# Designing a minibinder against a response regulator receiver domain

The target is a bacterial response regulator receiver domain protein.

Target sequence: MDMLQKPKILVVEDEIIVAVNLGQKLKKLGYELVGITSSGEEAIQKAEENHPDLVLMDINIEGNLDGIETAEVLRNRFHTPVIYLTAYADESTLDRARTFRVYRKTF

Starting binder sequence: SPPEEAAAEVEEAAEEAEEAAAGEGGPPVNVVIIINIPKQPRLRRIALKVLKVALPIMIFKARLRRLRRQQQ

Modelled complex:
Amino acid sequence: MDMLQKPKILVVEDEIIVAVNLGQKLKKLGYELVGITSSGEEAIQKAEENHPDLVLMDINIEGNLDGIETAEVLRNRFHTPVIYLTAYADESTLDRARTFRVYRKTF
Amino acid sequence: SPPEEAAAEVEEAAEEAEEAAAGEGGPPVNVVIIINIPKQPRLRRIALKVLKVALPIMIFKARLRRLRRQQQ
Repeated sequence: MDMLQKPKILVVEDEIIVAVNLGQKLKKLGYELVGITSSGEEAIQKAEENHPDLVLMDINIEGNLDGIETAEVLRNRFHTPVIYLTAYADESTLDRARTFRVYRKTF
Repeated sequence: SPPEEAAAEVEEAAEEAEEAAAGEGGPPVNVVIIINIPKQPRLRRIALKVLKVALPIMIFKARLRRLRRQQQ
């Protein structure tokens, strides 16, 4: 007998309207939202407490850690996959991310 | 270069998001997806489904941020 377990998702996003919308969409997919956080320190605490299956991460977040630094901790300490979704308009921001696998799309 | 399977799946999600956003208008915006697609098939499917719902919202966010910069 297969048991369906709800995937646990953590959202790290500083724009509250965006974060709430993401959370509602995730719940509609049947996923468990374990938190919405706006800082790297909170994200790490929530990951330690809840063991999410996946993290949605903005690069520009509040606090002392940025999203890239935060994701490195999540991957190294908890082996949690992180999807970065960021909204920026120029190539200079992409240089900060060049050490990651980058899929870019212009809309 | 990215793994070819992951790149194709991300491109499909981006095309769906572009269609969803097509009626909105406005100047072009860049949305960057930086991911390590999980190797485990279940987590891979979850990640791709999450991406498909998240991309239109990030396009909306990118457009809002561009409008805010133009007002300054």

All structures and binding effects described here are computed estimates, and none has been checked by experiment.

## Variant 1

What happens on changing the binder's glutamate 11 to aspartate?

Prediction: The edit is predicted to be neutral. Either acid forms a salt bridge from the binder's first helix to target Lys105, so the shorter reach appears sufficient. The starting design remains the running best.

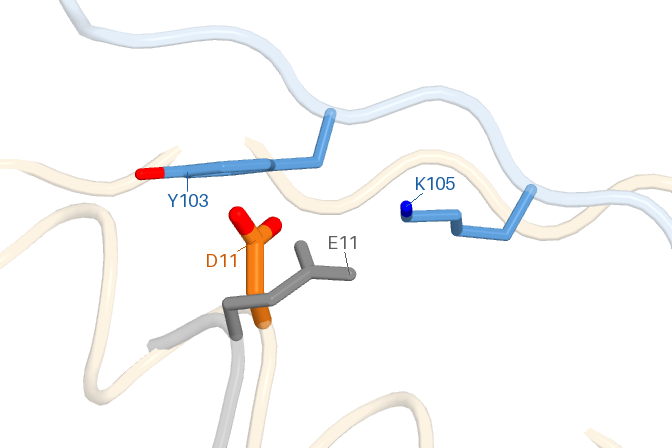
Glutamate 11 (gray) to aspartate (orange), with target Tyr103 and Lys105 in blue. In every panel, a dashed line is a polar contact in that particular model; only those that persist from model to model count as bonds in the text.

## Variant 2

What comes of combining glutamate 18 to valine, asparagine 30 to alanine and isoleucine 34 to tryptophan?

Prediction: Modelled binding stays about level, and the edits are dropped. In the first helix, binder position 18 lets go of target Phe107. On the binder's strand, position 30 loses its hydrogen bond to target Thr106. Binder Trp34 stays paired with target Tyr84 but trades target Ala97, Phe100 and Val102 for Ile59 and Ile68. Gains and losses may cancel.

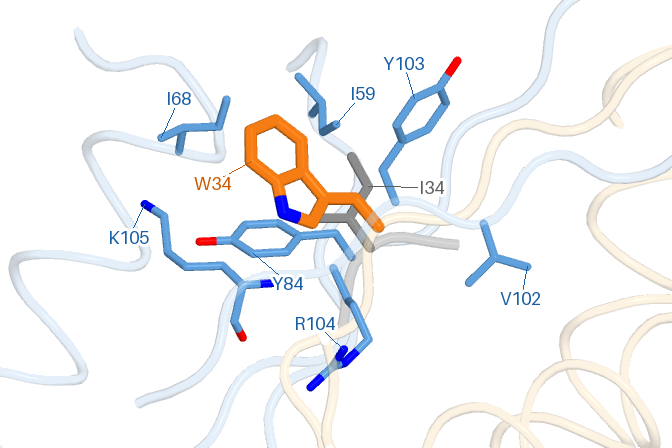
Isoleucine 34 to tryptophan, with target Ile59, Ile68, Tyr84 and Val102.

## Variant 3

How does the design respond to changing alanine 47 to isoleucine?

Prediction: The modelled interaction gets stronger. In the binder's second helix, Ala47 touches only target Leu54, whereas Ile47 also reaches target Ile83. The larger, branched side chain probably fills this hydrophobic patch more fully. This variant becomes the running best.

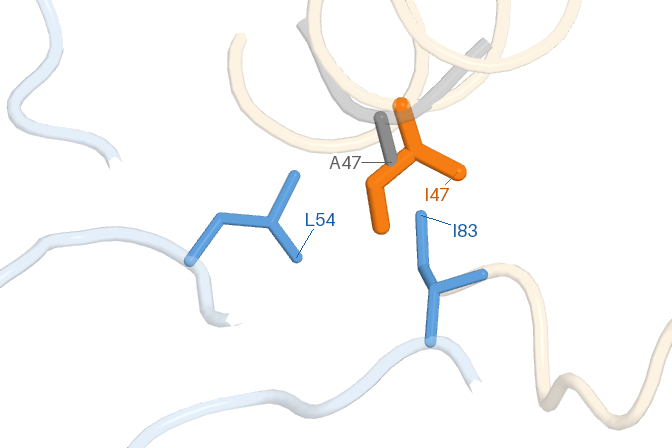
Alanine 47 to isoleucine, beside target Leu54 and Ile83.

## Variant 4

What is the joint effect of valine 32 to threonine, isoleucine 35 to valine and glutamine 40 to aspartate?

Prediction: The combination is predicted to boost binding. On the strand, binder Thr32 keeps the backbone hydrogen bond to target Thr86 and the contact with Ala89, though it no longer nestles against Thr86. Binder Val35 retains the target partners Ile83, Arg101 and Tyr103, and loop position 40 has no lasting contact before or after.

Elsewhere, binder Val50 and Leu51 now meet target Ile83, and binder Leu55 meets target Leu85. A better seated second helix may explain the gain, but no single edit can take the credit. All three enter the running best.

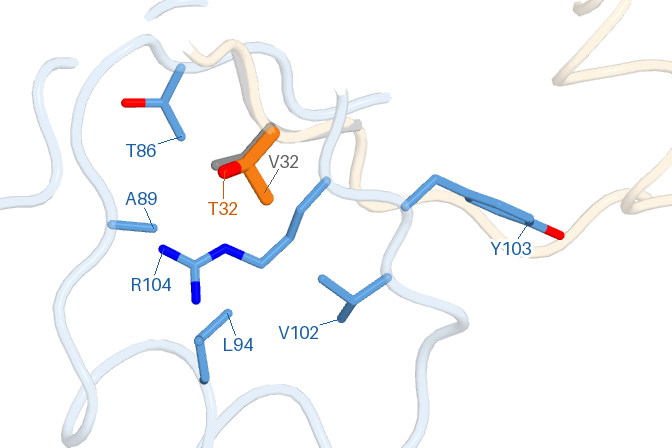
Valine 32 to threonine, near target Thr86, Ala89, Leu94 and Arg104.

## Variant 5

What follows from changing isoleucine 47 to leucine?

Prediction: The predicted effect is negative. In the running best, binder Ile47 lies against target Leu54, Pro81 and Ile83, while leucine keeps only Ile83. The two side chains are isomers, which suggests that the placement of the branch matters here. Isoleucine stays.

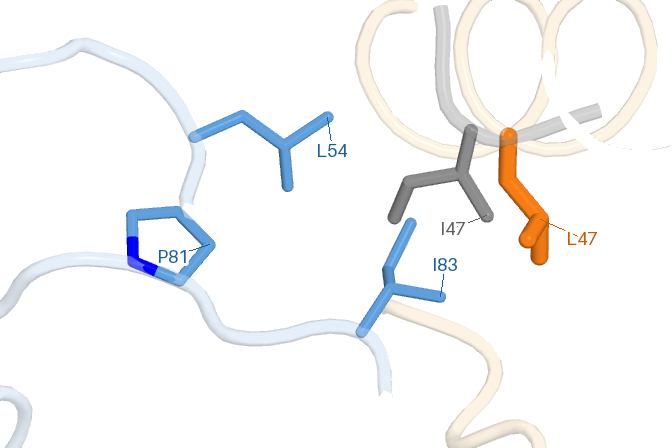
Isoleucine 47 to leucine, with target Leu54, Pro81 and Ile83.

## Variant 6

How does the binder fare with isoleucine 33 to methionine?

Prediction: The modelled interface deteriorates, so Ile33 is retained. Both residues touch target Leu85 and Tyr103 and pair with the latter's backbone, so direct contacts do not explain the result. Beta-branched isoleucine may brace the strand better than flexible methionine, and nearby binder Asn36 does lose its hydrogen bond to target Arg101.

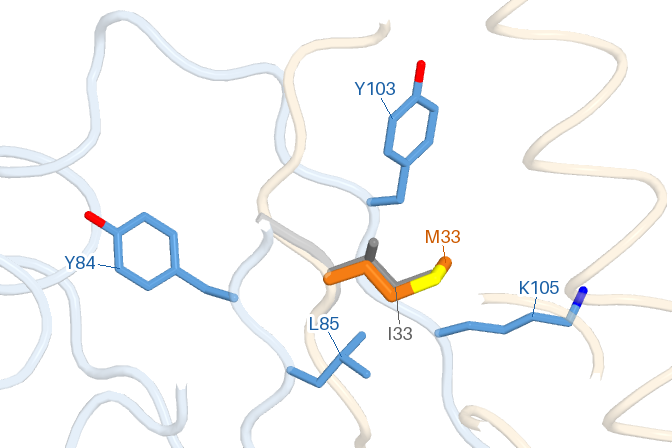
Isoleucine 33 to methionine, among target Tyr84, Leu85, Tyr103 and Lys105.

## Variant 7

What does changing glutamate 18 to aspartate do?

Prediction: Expected binding hardly moves. Both acids rest against target Phe107, so this contact seems not to need the longer one. A salt bridge appears between binder Arg68 and target Glu15 without evident benefit, and the running best stands.

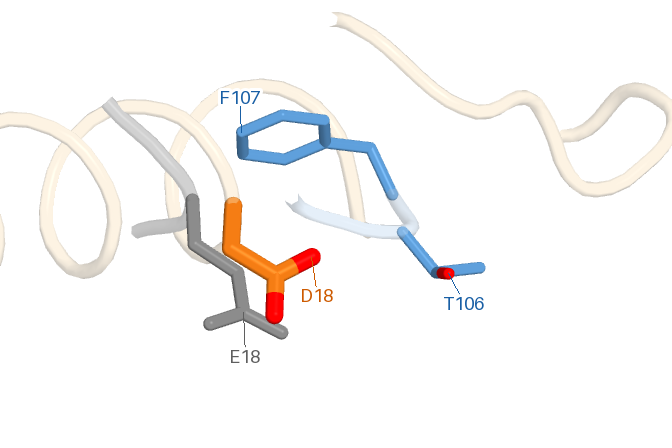
Glutamate 18 to aspartate, next to target Thr106 and Phe107.

## Variant 8

What happens on changing phenylalanine 60 to glutamine?

Prediction: This edit is predicted to be beneficial. Neither side chain at this second-helix position holds a stable contact with the target, and the only addition is between binder Ile57 and target Lys25, so contacts explain little. A polar, helix-friendly residue may suit an exposed site better than an aromatic ring. Gln60 joins the running best.

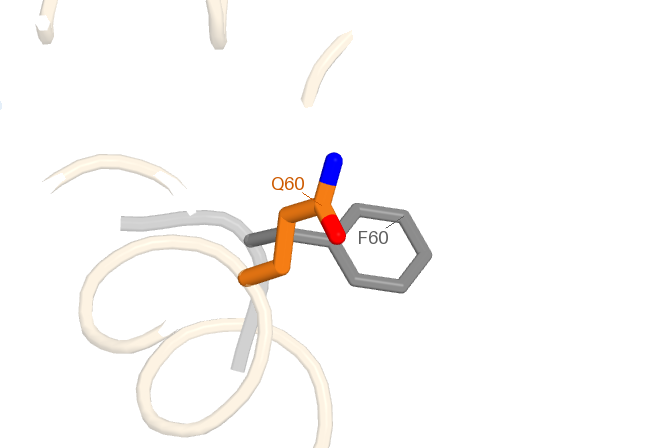
Phenylalanine 60 to glutamine, with no target residue near enough to show.

## Variant 9

What is the effect of lysine 49 to methionine?

Prediction: The modelled interaction is about as strong as before. Binder Lys49, in the second helix, only grazes target Leu29 and Tyr31, while methionine settles against Leu29. That hydrophobic contact may be too peripheral to matter, and the edit is not kept.

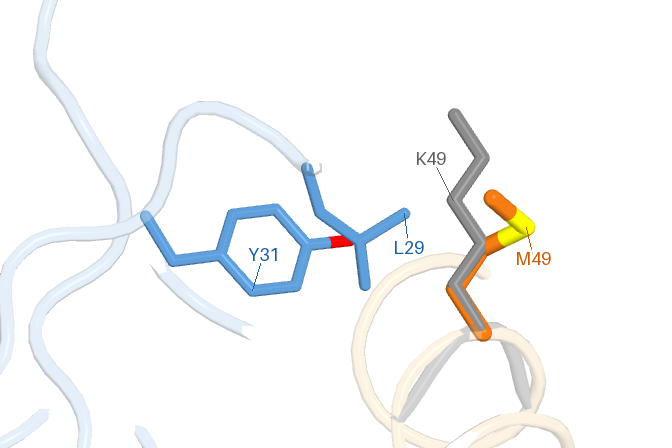
Lysine 49 to methionine, beside target Leu29 and Tyr31.

## Variant 10

How does arginine 42 to glutamine affect the design?

Prediction: The predicted effect is neutral. Binder Arg42, early in the second helix, has no consistent target partner in the running best, and glutamine merely brushes target Met1 and Met3. Little seems to depend on this charge. Arginine remains.

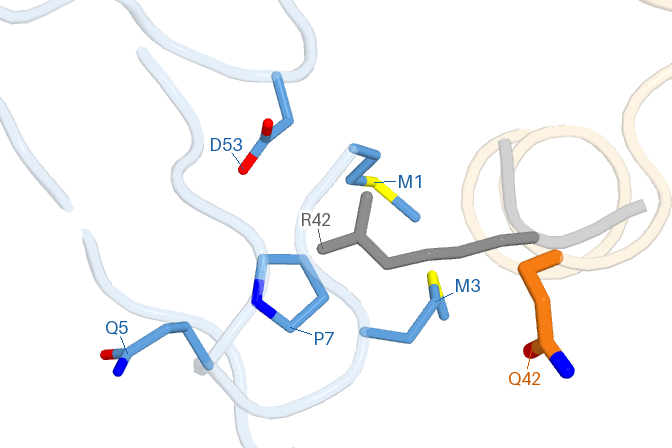
Arginine 42 to glutamine, near target Met1, Met3, Gln5, Pro7 and Asp53.

## Variant 11

What results from alanine 7 to methionine, alanine 14 to tyrosine and arginine 42 to threonine together?

Prediction: The modelled interaction gets much weaker, and all three edits are discarded. In the first helix, binder Met7 makes fuller contact with target Tyr103. Binder Tyr14 keeps alanine's target partners, Lys105 and Phe107, adds Tyr103 and Arg104, and hydrogen bonds to the Tyr103 backbone. Position 42 stays unengaged.

However, binder Glu11 loses its salt bridge to target Lys105, which pairs with binder Glu18 instead, and the second helix loses touch with target Pro81 and Lys25. Extra bulk on the first helix may shift how the binder sits, though the edits cannot be judged separately.

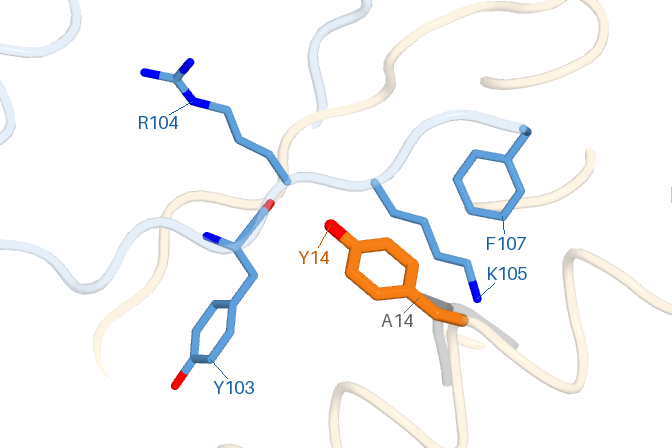
Alanine 14 to tyrosine, with target Tyr103, Arg104, Lys105 and Phe107.

## Variant 12

How do lysine 49 to methionine, lysine 52 to arginine and isoleucine 59 to valine perform as a set?

Prediction: Together they are predicted to be neutral. Binder Met49 again leans on target Leu29, position 52 remains without a firm partner, and binder Val59 preserves the contact with target Phe107. These second-helix edits seem to leave the main packing intact. None is carried forward.

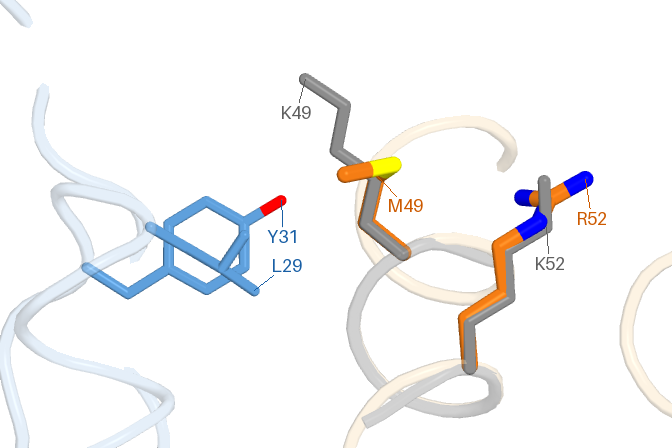
Lysine 49 to methionine and lysine 52 to arginine, with target Leu29 and Tyr31.

## Variant 13

What comes of asparagine 30 to valine, arginine 42 to methionine and lysine 61 to methionine?

Prediction: The set is predicted to diminish binding. Binder Met61 still touches target Val18 but cannot form lysine's salt bridges with target Glu13 and Asp14, and binder Arg65 also parts from Asp14. Binder Val30 gives up the hydrogen bond to target Thr106, while binder Met42 only skims target Met1. Lost polar pairing is a plausible cause, though each edit's share is unknown. The running best is unchanged.

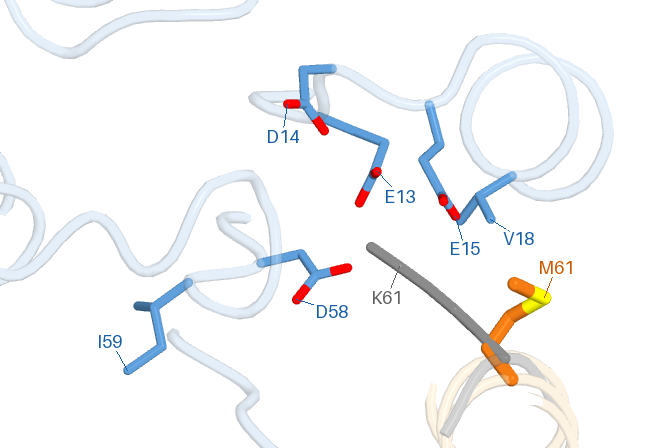
Lysine 61 to methionine, near target Glu13, Asp14, Glu15 and Val18.

## Variant 14

What does changing the binder's isoleucine 59 to phenylalanine do?

Prediction: The edit is predicted to be strongly deleterious. Either residue contacts target Phe107, but with phenylalanine, binder Ile47 separates from target Pro81, and binder Val50 and Leu51 from target Ile83. Since the smaller valine is tolerated in variant 12, the ring may be bulky enough to lever the second helix out of place. Isoleucine is kept.

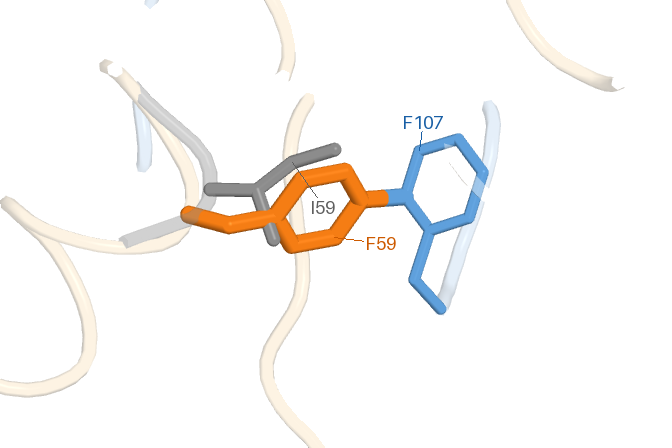
Isoleucine 59 to phenylalanine, beside target Phe107.

## Variant 15

What is the combined effect of alanine 7 to glutamate, threonine 32 to valine and methionine 58 to alanine?

Prediction: Computed binding is roughly unchanged. Binder Glu7 lies more fully against target Tyr103, and binder Val32 keeps its backbone pairing while exchanging target Arg104 for Leu94. Binder Ala58 retains target Leu85 but loses Asp58, Thr86 and Ala87. Either methionine's wider reach adds little or the other edits compensate. The set is not adopted.

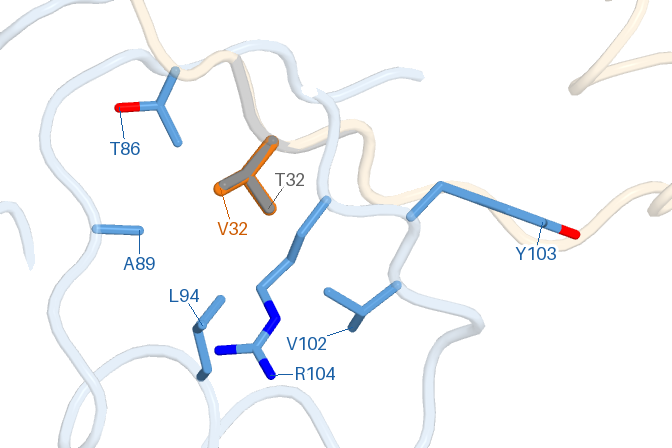
Threonine 32 to valine, among target Thr86, Ala89, Leu94 and Arg104.

## Variant 16

How does the design respond to valine 53 to leucine?

Prediction: The modelled interface holds about steady. Binder Leu53 adds target Leu26 to valine's partners, Lys25 and Leu29. Meanwhile binder Ile57 loses target Asn21, and binder Arg69 its hydrogen bond to target Tyr88, perhaps offsetting the extra packing. Valine stays.

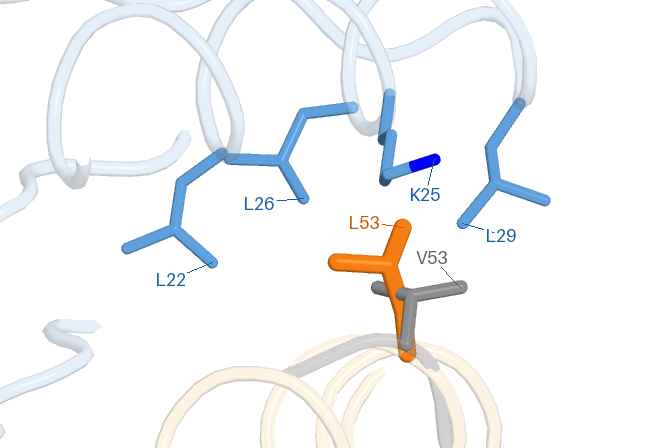
Valine 53 to leucine, with target Leu22, Lys25, Leu26 and Leu29.

## Variant 17

What follows from changing isoleucine 57 to valine?

Prediction: Little change in binding is expected. Binder Val57 still meets Leu22 and Lys25 on a target helix and drops only Asn21, so the smaller side chain apparently supplies the packing that matters. The running best keeps isoleucine.

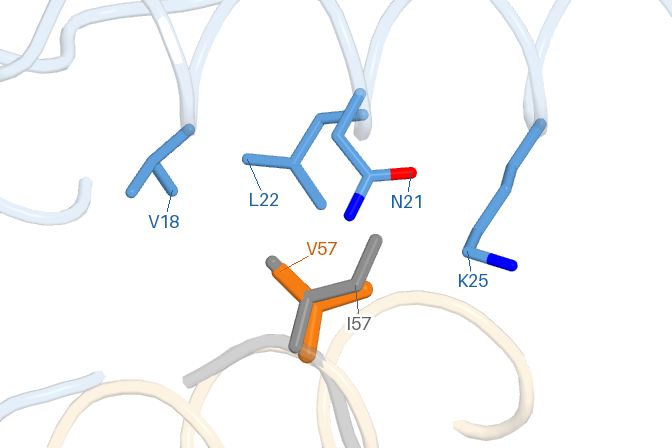
Isoleucine 57 to valine, near target Val18, Asn21, Leu22 and Lys25.

## Variant 18

What is the effect of proline 28 to alanine?

Prediction: The edit is predicted to be neutral and is not kept. In the loop before the binder's strand, either residue makes only glancing contact with target Thr106 and Phe107. Proline's rigidity seems unimportant here.

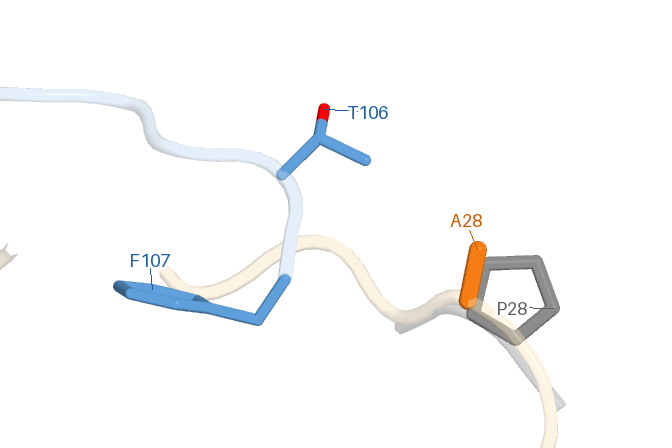
Proline 28 to alanine, next to target Thr106 and Phe107.

## Which design comes out best?

Variant 8 is the overall best, with a confidently modelled interface and much better predicted binding than the start. It carries valine 32 to threonine, isoleucine 35 to valine, glutamine 40 to aspartate, alanine 47 to isoleucine and phenylalanine 60 to glutamine.

Final binder sequence: SPPEEAAAEVEEAAEEAEEAAAGEGGPPVNVTIIVNIPKDPRLRRIILKVLKVALPIMIQKARLRRLRRQQQ

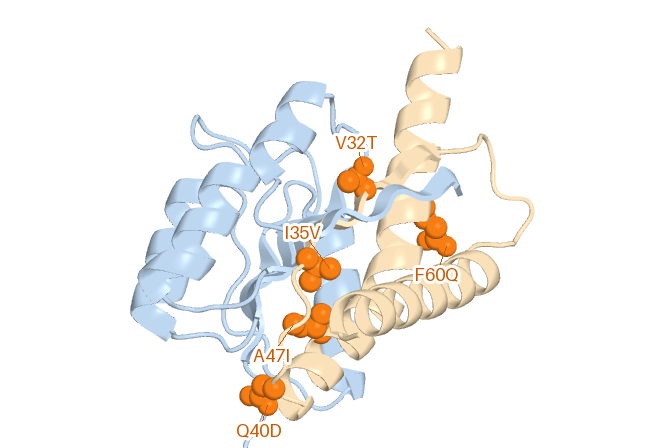
The final complex, with the target pale blue, the binder pale orange and side chains that differ from the start as orange spheres.

## What does this target want from a binder?

The predictions favor a binder strand, positions 29 to 35, whose backbone pairs with target Tyr84 and Thr86 on one side and Arg101, Tyr103, Lys105 and Phe107 on the other. Beta-branched side chains appear to suit it, with isoleucine preferred over methionine at 33.

They also favor a closely fitted aliphatic face on the second helix. Isoleucine at binder position 47, against target Leu54, Pro81 and Ile83, outperforms both alanine and leucine, and binder Val50, Leu51 and Leu55 extend this packing. Modest size changes are tolerated at 53 and 57, and isoleucine or valine fits at 59. Away from the contact surface, glutamine is preferred over phenylalanine at 60.

The best model also pairs binder Lys61 and Arg65 with the target's acidic Glu13 to Glu15 stretch, binder Asn30 with target Thr106, and an acid at 11 with target Lys105. The predictions argue against phenylalanine at 59 and, less certainly because those edits come in groups, against enlarging both 7 and 14 or making both 30 and 61 hydrophobic. Added contacts alone do not ensure stronger predicted binding.